The target was a YkgJ family cysteine cluster protein from Archaeoglobales, possibly a single domain of it, and the binder was a nanobody of 121 residues.

Target sequence: MFKSKVQLENMAVEDRIRRAKKMLSQINPDKVKDDLKKLERAIEETWSYMKEIGVNEICKKCAEETGSCCKEWVEDEVDDVMIVMNMLMGVKMPEKRFKEGFCYFLSENGCILKVRPTICVNFLCDKITKTIGFENEKKLQEIAGRELELGFIVREKILKQLSFYFLERNSSKSYRLPSHSREKISST

Starting nanobody: QVQLQESGGGLVQPGGSLRLSCAASGRISSINYMSWFRQAPGKEREFVATAFSSSGSTFYADSVQGRFTVSRDNAKNTVYLQMNSLKPEDTAVYYCAIRQDYYGKRPKEYWGQGTQVTVSS

Predicted structure:
Amino acid sequence: MFKSKVQLENMAVEDRIRRAKKMLSQINPDKVKDDLKKLERAIEETWSYMKEIGVNEICKKCAEETGSCCKEWVEDEVDDVMIVMNMLMGVKMPEKRFKEGFCYFLSENGCILKVRPTICVNFLCDKITKTIGFENEKKLQEIAGRELELGFIVREKILKQLSFYFLERNSSKSYRLPSHSREKISST
Amino acid sequence: QVQLQESGGGLVQPGGSLRLSCAASGRISSINYMSWFRQAPGKEREFVATAFSSSGSTFYADSVQGRFTVSRDNAKNTVYLQMNSLKPEDTAVYYCAIRQDYYGKRPKEYWGQGTQVTVSS
């Protein structure tokens, strides 16, 4: 976890996408190809189990009646590295927001992302938990946990390839993070 | 709400070994990643190794693969980094970090204060 969410929270989503497109040109996809395949299979397993236990149907009916849980603020959880991971998996970025007030990555067919923020992967509202029961909830969380672990691995490998790129970008920044990139956190 | 305390740093000759420890206290979720990062002067903080709580799997940066071993004691919420065949390039402040995944909530990240490792003849 080298990159701070605070630095990215002040950047508009369109600028994050533009930044991610530049970053993509500096990544050798062969170095992460096998990890990306494992991650994609784990993502498919999460979706398959959600479908099996009825989560997708609950969320579909909820969105039709009350609107999607994919509110606009959720897009702030999607940083430039996560956008790179999605582009490496073949996801095309939107050119404009589909629905005002909602996440930039929401389309008429649902979320376009394959790799999603943790809060999106494992969020279970009361409607879902009351319907699927404790055992299904625990198993879903176990399956989604594997997806999240593989996402962490791919992310760290991509960050390693981007070291010089981030150094150039970070030379003029000011931020309030618990990391060393807050300049000399370890000295205090 | 989580405090991390690293220990075990010091001065060692090239080819030597050190073992770092990091104890986490406070409210620790059952799903967490305990990681080691390091930062040399004038460089960005870089990833070293991670131990995942649930799967028991580990993951290493290429630069330390085969030389460093991360392990954890879940009962004590403690992660260890055994560093063998140390090189001058391993000289850095080593930070322990924990990421806690809470279902239905944003993950929380906490960092230790760091421990100095110096590899010098």

The site was largely helical. It included the target's stretch from Glu149 to Lys157, where hydrophobic Phe152 and Ile153 lay among charged residues, along with Trp73, Glu77, Thr118 and, at the start of the chain, Met1 and Phe2. Numbering here runs sequentially along each chain, with no antibody scheme, and CDR1 to CDR3 are the nanobody's binding loops. Every structure and effect described came from a computed prediction of the interface, and none was measured.

## Variant 1: position 109

The first substitution was glutamate 109 to threonine in CDR3, where the glutamate only grazed the target's Met1. The thing to know about this change is that it left the predicted interaction about the same. Thr109 found no lasting partner, and the binder shifted, parting its Arg106 from the target's Trp73. The glutamate probably contributed little in this setting, and the starting design was retained.

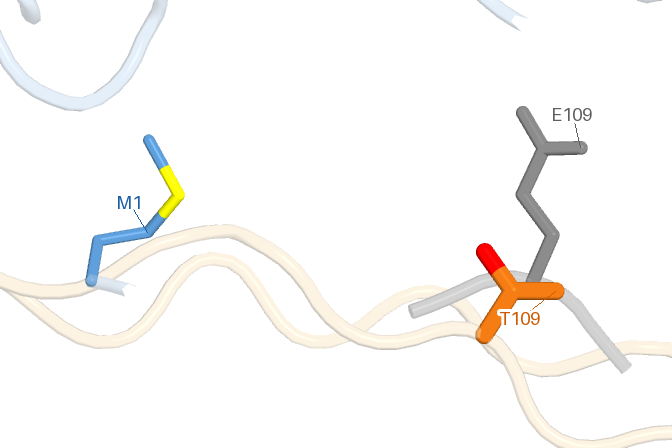
Glutamate 109 to threonine near target Met1, with the old side chain gray, the new one orange and target residues blue. Each close-up shows one of several predicted models, with close polar atoms joined by dashes; the discussion ignores those that don't recur across predictions.

## Variant 2: position 101

Aspartate 101 to glutamate lengthened a CDR3 side chain that brushed the target's Thr118 and Leu148. This substitution was expected to raise affinity, and it was carried forward. Glu101 still only skimmed Thr118, but the binder resettled, gaining contact between its Tyr33 and target Glu149 and losing that between its Arg106 and target Trp73. These contacts did not clearly explain the gain.

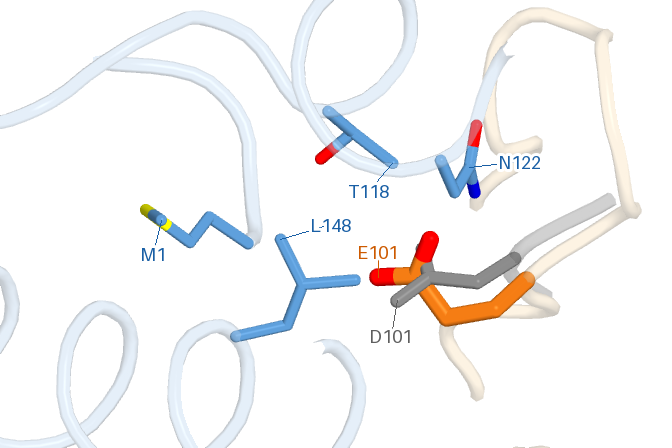
Aspartate 101 to glutamate, with target Met1, Thr118, Asn122 and Leu148.

## Variant 3: positions 35 and 99

Serine 35 to glycine in CDR1 came with arginine 99 to asparagine in CDR3. The serine had lightly touched target Phe2 and Phe152, while the arginine lay against Met1 and Phe2. This variant was predicted to bind far less tightly than the best design so far and was dropped. No reliable binding arrangement emerged. Shortening both side chains may have left Phe2 unsupported, though neither could be blamed alone.

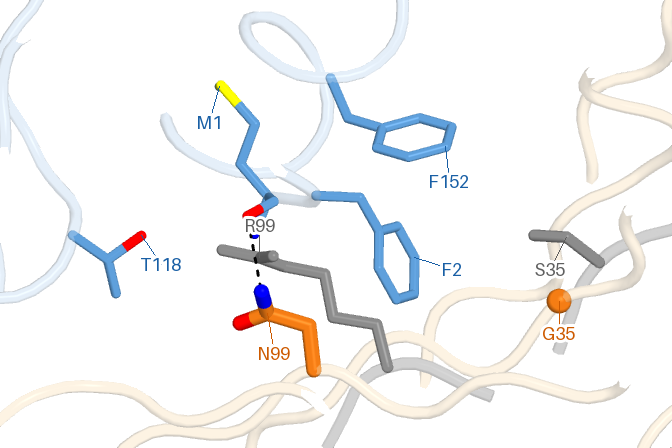
Arginine 99 to asparagine and serine 35 to glycine, with target Met1, Phe2, Thr118 and Phe152.

## Variant 4: position 33

Consider tyrosine 33 to arginine, in CDR1, where the ring rested on target Glu149 and Phe152. It hurt predicted binding badly and was not kept. The binder could no longer be placed with confidence. Although arginine can pair with glutamate, a flexible, charged chain was probably a poor replacement for a ring against Phe152.

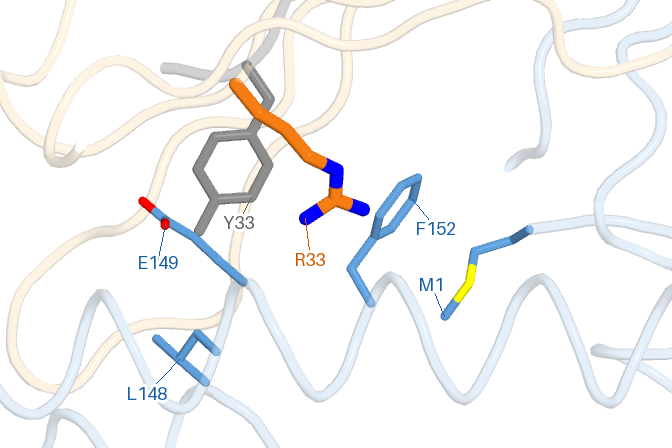
Tyrosine 33 to arginine, with target Met1, Leu148, Glu149 and Phe152.

## Variant 5: position 99

Arginine 99 to histidine changed only the CDR3 residue lying against target Met1 and Phe2. The main point is that it greatly weakened the modelled interaction, so it was discarded. The binder moved, and His99 held no consistent contact. The shorter, stiffer histidine may have been unable to reach the start of the target chain.

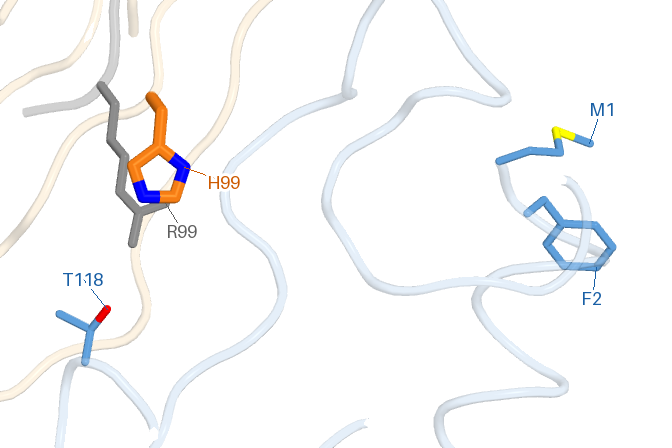
Arginine 99 to histidine, with target Met1, Phe2 and Thr118.

## Variant 6: positions 52, 55 and 106

Phenylalanine 52 to tyrosine and serine 55 to lysine in CDR2 accompanied arginine 106 to glutamate in CDR3. On the target, the phenylalanine had covered Glu149, Phe152 and Ile153, the serine had hydrogen-bonded to Glu149, and the arginine had formed a salt bridge with Glu77. Together the substitutions were expected to lower affinity sharply, and none was kept. The complex had no dependable geometry. Repulsion between the new glutamate and Glu77 was one plausible cause, and crowding in CDR2 another.

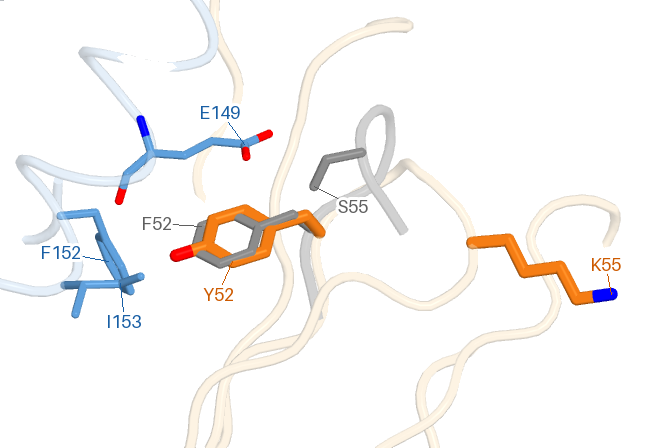
Phenylalanine 52 to tyrosine and serine 55 to lysine, overlaid on the earlier design's pose beside target Glu149, Phe152 and Ile153.

## Variant 7: position 52

Phenylalanine 52 to serine replaced the CDR2 ring covering target Glu149, Phe152 and Ile153. The computed complex was much less tight than that of the best design so far, and the phenylalanine stayed. The variant's placement was uncertain, but a small polar group presumably could not bury this partly hydrophobic surface.

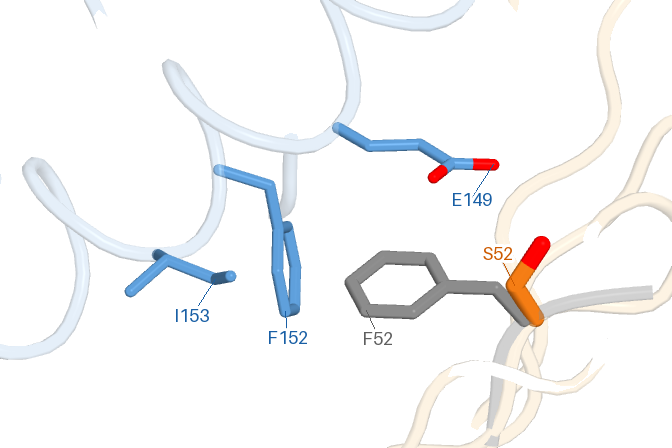
Phenylalanine 52 to serine, overlaid on the earlier design's pose beside target Glu149, Phe152 and Ile153.

## Variant 8: position 99

Now take arginine 99 to glutamate, which reversed the charge of the CDR3 residue beside target Met1 and Phe2. It helped predicted binding and was carried forward. Glu99 touched Phe2 and hydrogen-bonded to the backbone of Met1. As the binder shifted, its Tyr33 gained the same contacts and left target Glu149, which acquired a bond to the binder's Ser55 backbone. Binder Tyr103 lost target Gln141. Glutamate probably combined enough reach with a good hydrogen-bond acceptor, and its charge may have suited the target's amino terminus.

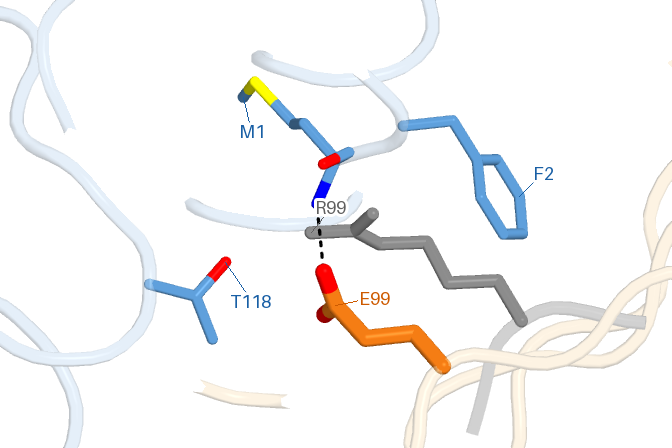
Arginine 99 to glutamate, with target Met1, Phe2 and Thr118.

## Variant 9: positions 52, 59 and 98

This variant combined phenylalanine 52 to asparagine and phenylalanine 59 to serine in CDR2 with isoleucine 98 to methionine in CDR3. Phe52 had contacted target Glu149 and Phe152, Phe59 had spanned target Phe152, Ile153, Glu156 and Lys157, and Ile98 had grazed target Phe2. What matters is that the set greatly weakened the predicted interaction and was dropped. No trustworthy placement remained, most likely because both rings covering Phe152 had given way to small polar groups.

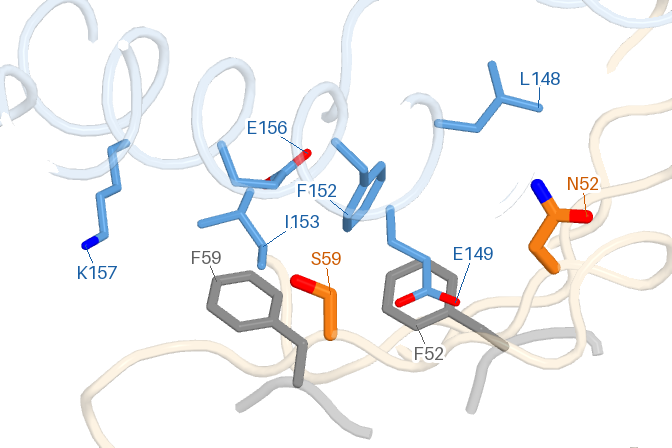
Phenylalanine 59 to serine and phenylalanine 52 to asparagine, with target Glu149, Phe152, Ile153, Glu156 and Lys157.

## Variant 10: positions 50 and 57

Threonine 50 to valine and serine 57 to aspartate both fell in CDR2. The threonine had sat against target Phe152, and the serine had hydrogen-bonded to Glu149. The pair was expected to lower affinity and was not retained. Val50 still touched Phe152, and Asp57 formed a salt bridge with target Arg146. However, the binder shifted, its Tyr33 losing target Met1 and Phe2 and its Ser35 losing Phe2. Those losses apparently outweighed the new charge pair.

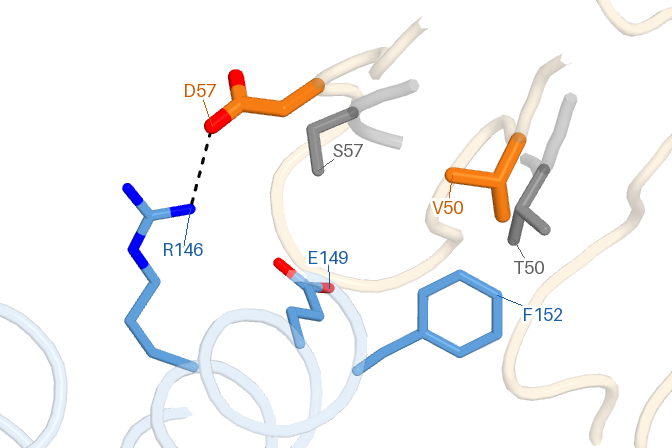
Threonine 50 to valine and serine 57 to aspartate, with target Arg146, Glu149 and Phe152.

## Variant 11: positions 104 and 108

In CDR3, glycine 104 to lysine came with lysine 108 to glutamate. The glycine had brushed target Ile119 and Phe123, while Lys108 had no regular partner. This variant was predicted to bind more tightly than the best design so far, and replaced it. Lys104 lay along target Phe123 and formed a salt bridge with Asp126, whereas Glu108 remained unengaged. Binder Arg45 and Pro107 also gained target Leu177 and Ile119, respectively. Lysine's hydrocarbon stem and charged tip seemed suited to this patch, but neither substitution was tested alone.

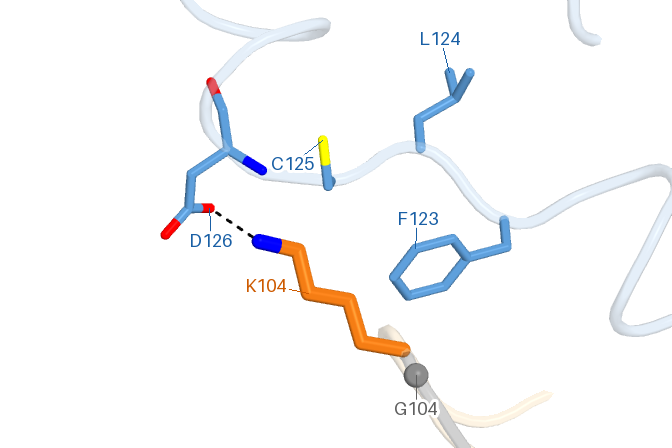
Glycine 104 to lysine, with target Phe123, Leu124, Cys125 and Asp126.

## Variant 12: positions 55, 104 and 106

Let's turn to serine 55 to arginine in CDR2, with lysine 104 to arginine and arginine 106 to proline in CDR3. Ser55 had hydrogen-bonded to target Glu149, Lys104 had engaged target Phe123 and Asp126, and Arg106 had met target Trp73 and Glu77. The combination left predicted binding essentially unchanged and was not adopted.

In a shifted complex, Arg55 touched target Arg146 and formed a salt bridge with Glu149. Arg104 kept Phe123, and Pro106 rested on target Trp73, Glu77 and Ile119, but both positions lost their salt bridges, and some packing disappeared elsewhere. Gains and losses may have cancelled.

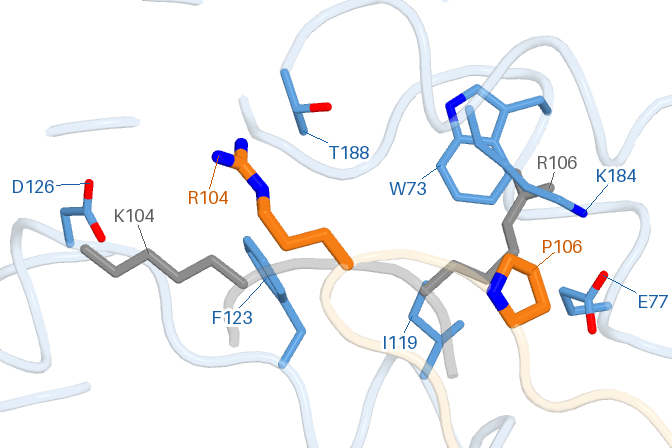
Arginine 106 to proline and lysine 104 to arginine, with target Trp73, Glu77, Ile119, Phe123 and Asp126.

## Variant 13: position 33

Tyrosine 33 to isoleucine altered the CDR1 residue that now touched target Phe2 and Phe152 and hydrogen-bonded to the Met1 backbone. The thing to know is that it weakened the computed interaction, so tyrosine stayed. Ile33 kept both phenylalanine contacts but lost the hydrogen bond, and binder Pro107 lost target Ile119. Hydrophobic bulk seemed to do only part of tyrosine's job.

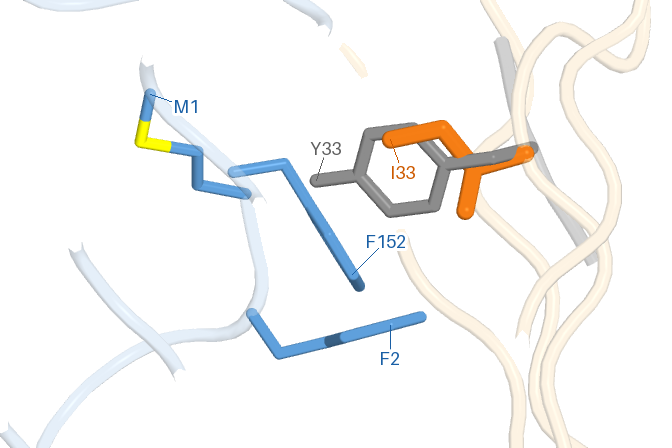
Tyrosine 33 to isoleucine, with target Met1, Phe2 and Phe152.

## Variant 14: positions 54, 98 and 106

Serine 54 to arginine in CDR2 joined isoleucine 98 to methionine and arginine 106 to lysine in CDR3. On the target, the serine had hydrogen-bonded to Glu149, the isoleucine had skimmed Phe2, and the arginine had touched Trp73 and paired with Glu77. These substitutions were expected to raise affinity, and all were carried forward.

Arg54 lay across target Gly145 and Arg146 and formed a salt bridge with Glu149. Lys106 preserved the Glu77 bridge while trading Trp73 for target Ile119, and Met98 remained marginal. Binder Tyr103 gained a hydrogen bond to target Glu137, while binder Ser57 lost its bond to Glu149. The added charge pair may have helped, although its share was not isolated.

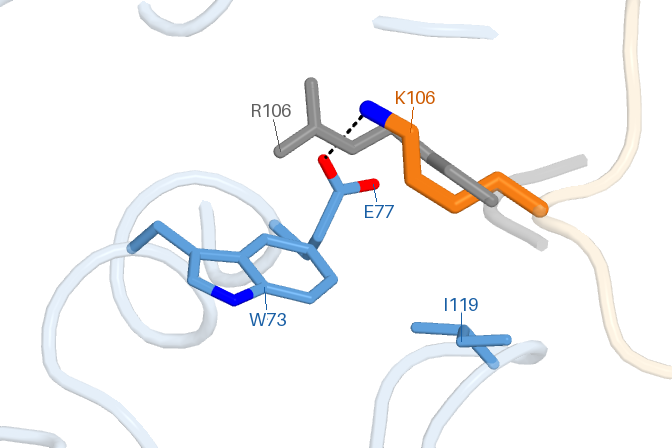
Arginine 106 to lysine, with target Trp73, Glu77 and Ile119.

## Variant 15: position 50

Threonine 50 to tyrosine enlarged a CDR2 residue sitting against target Phe152. The modelled complex held together far less tightly than that of the best design so far, and threonine was retained. No convincing arrangement was found, perhaps because the space beside Phe152, already surrounded by rings, could not take another.

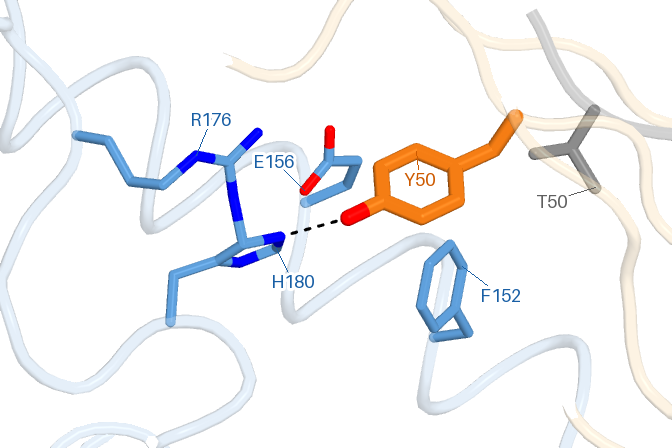
Threonine 50 to tyrosine, with target Phe152, Glu156, Arg176 and His180.

## Variant 16: position 59

Consider phenylalanine 59 to valine, at the CDR2 position spanning target Phe152, Ile153, Glu156 and Lys157. It hurt predicted binding severely and was discarded. Val59 reached only Ile153. The binder shifted and picked up scattered contacts, but its Phe52, Ser55 and Tyr103 each lost an interaction. Valine was probably too small to cover the helix as the ring had.

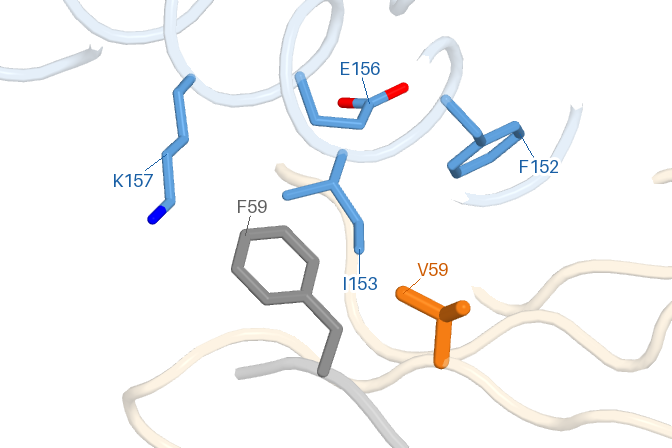
Phenylalanine 59 to valine, with target Phe152, Ile153, Glu156 and Lys157.

## The design and the target's preferences

Variant 14 was the best overall, with a confidently modelled interface and much better predicted binding than the start. It carried serine 54 to arginine, isoleucine 98 to methionine, arginine 99 to glutamate, aspartate 101 to glutamate, glycine 104 to lysine, arginine 106 to lysine and lysine 108 to glutamate.

Final nanobody: QVQLQESGGGLVQPGGSLRLSCAASGRISSINYMSWFRQAPGKEREFVATAFSRSGSTFYADSVQGRFTVSRDNAKNTVYLQMNSLKPEDTAVYYCAMEQEYYKKKPEEYWGQGTQVTVSS

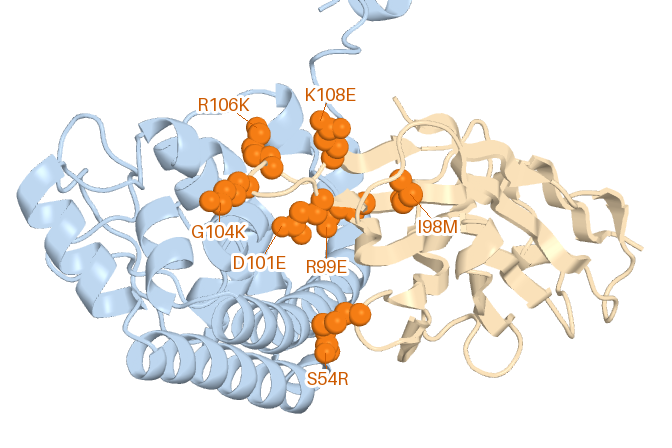
The whole final complex, with the target pale blue, the binder pale orange and side chains that differ from the start as orange spheres.

The predictions favored an aromatic core of binder Tyr33, Phe52 and Phe59 around the target's Phe152, with a small threonine at position 50. The binder's framework also took part, though it was never varied: Phe47 met Phe152, while Phe37 and Trp111 met target Phe2. The target's Met1 backbone was best served by hydrogen bonds with binder Tyr33 and Glu99, and glutamate was preferred at 101, where it eventually bonded to target Asn122.

Around that core, the predictions favored long, positive side chains at binder positions 54, 104 and 106, facing target Glu149, Asp126 and Glu77, respectively, although this evidence came from combined substitutions. They argued against shrinking the rings at 52 and 59, exchanging Tyr33 for a charged or aliphatic residue, placing a bulky ring at 50 or histidine at 99, and gaining a peripheral salt bridge at the cost of contacts with the target's Met1 and Phe2.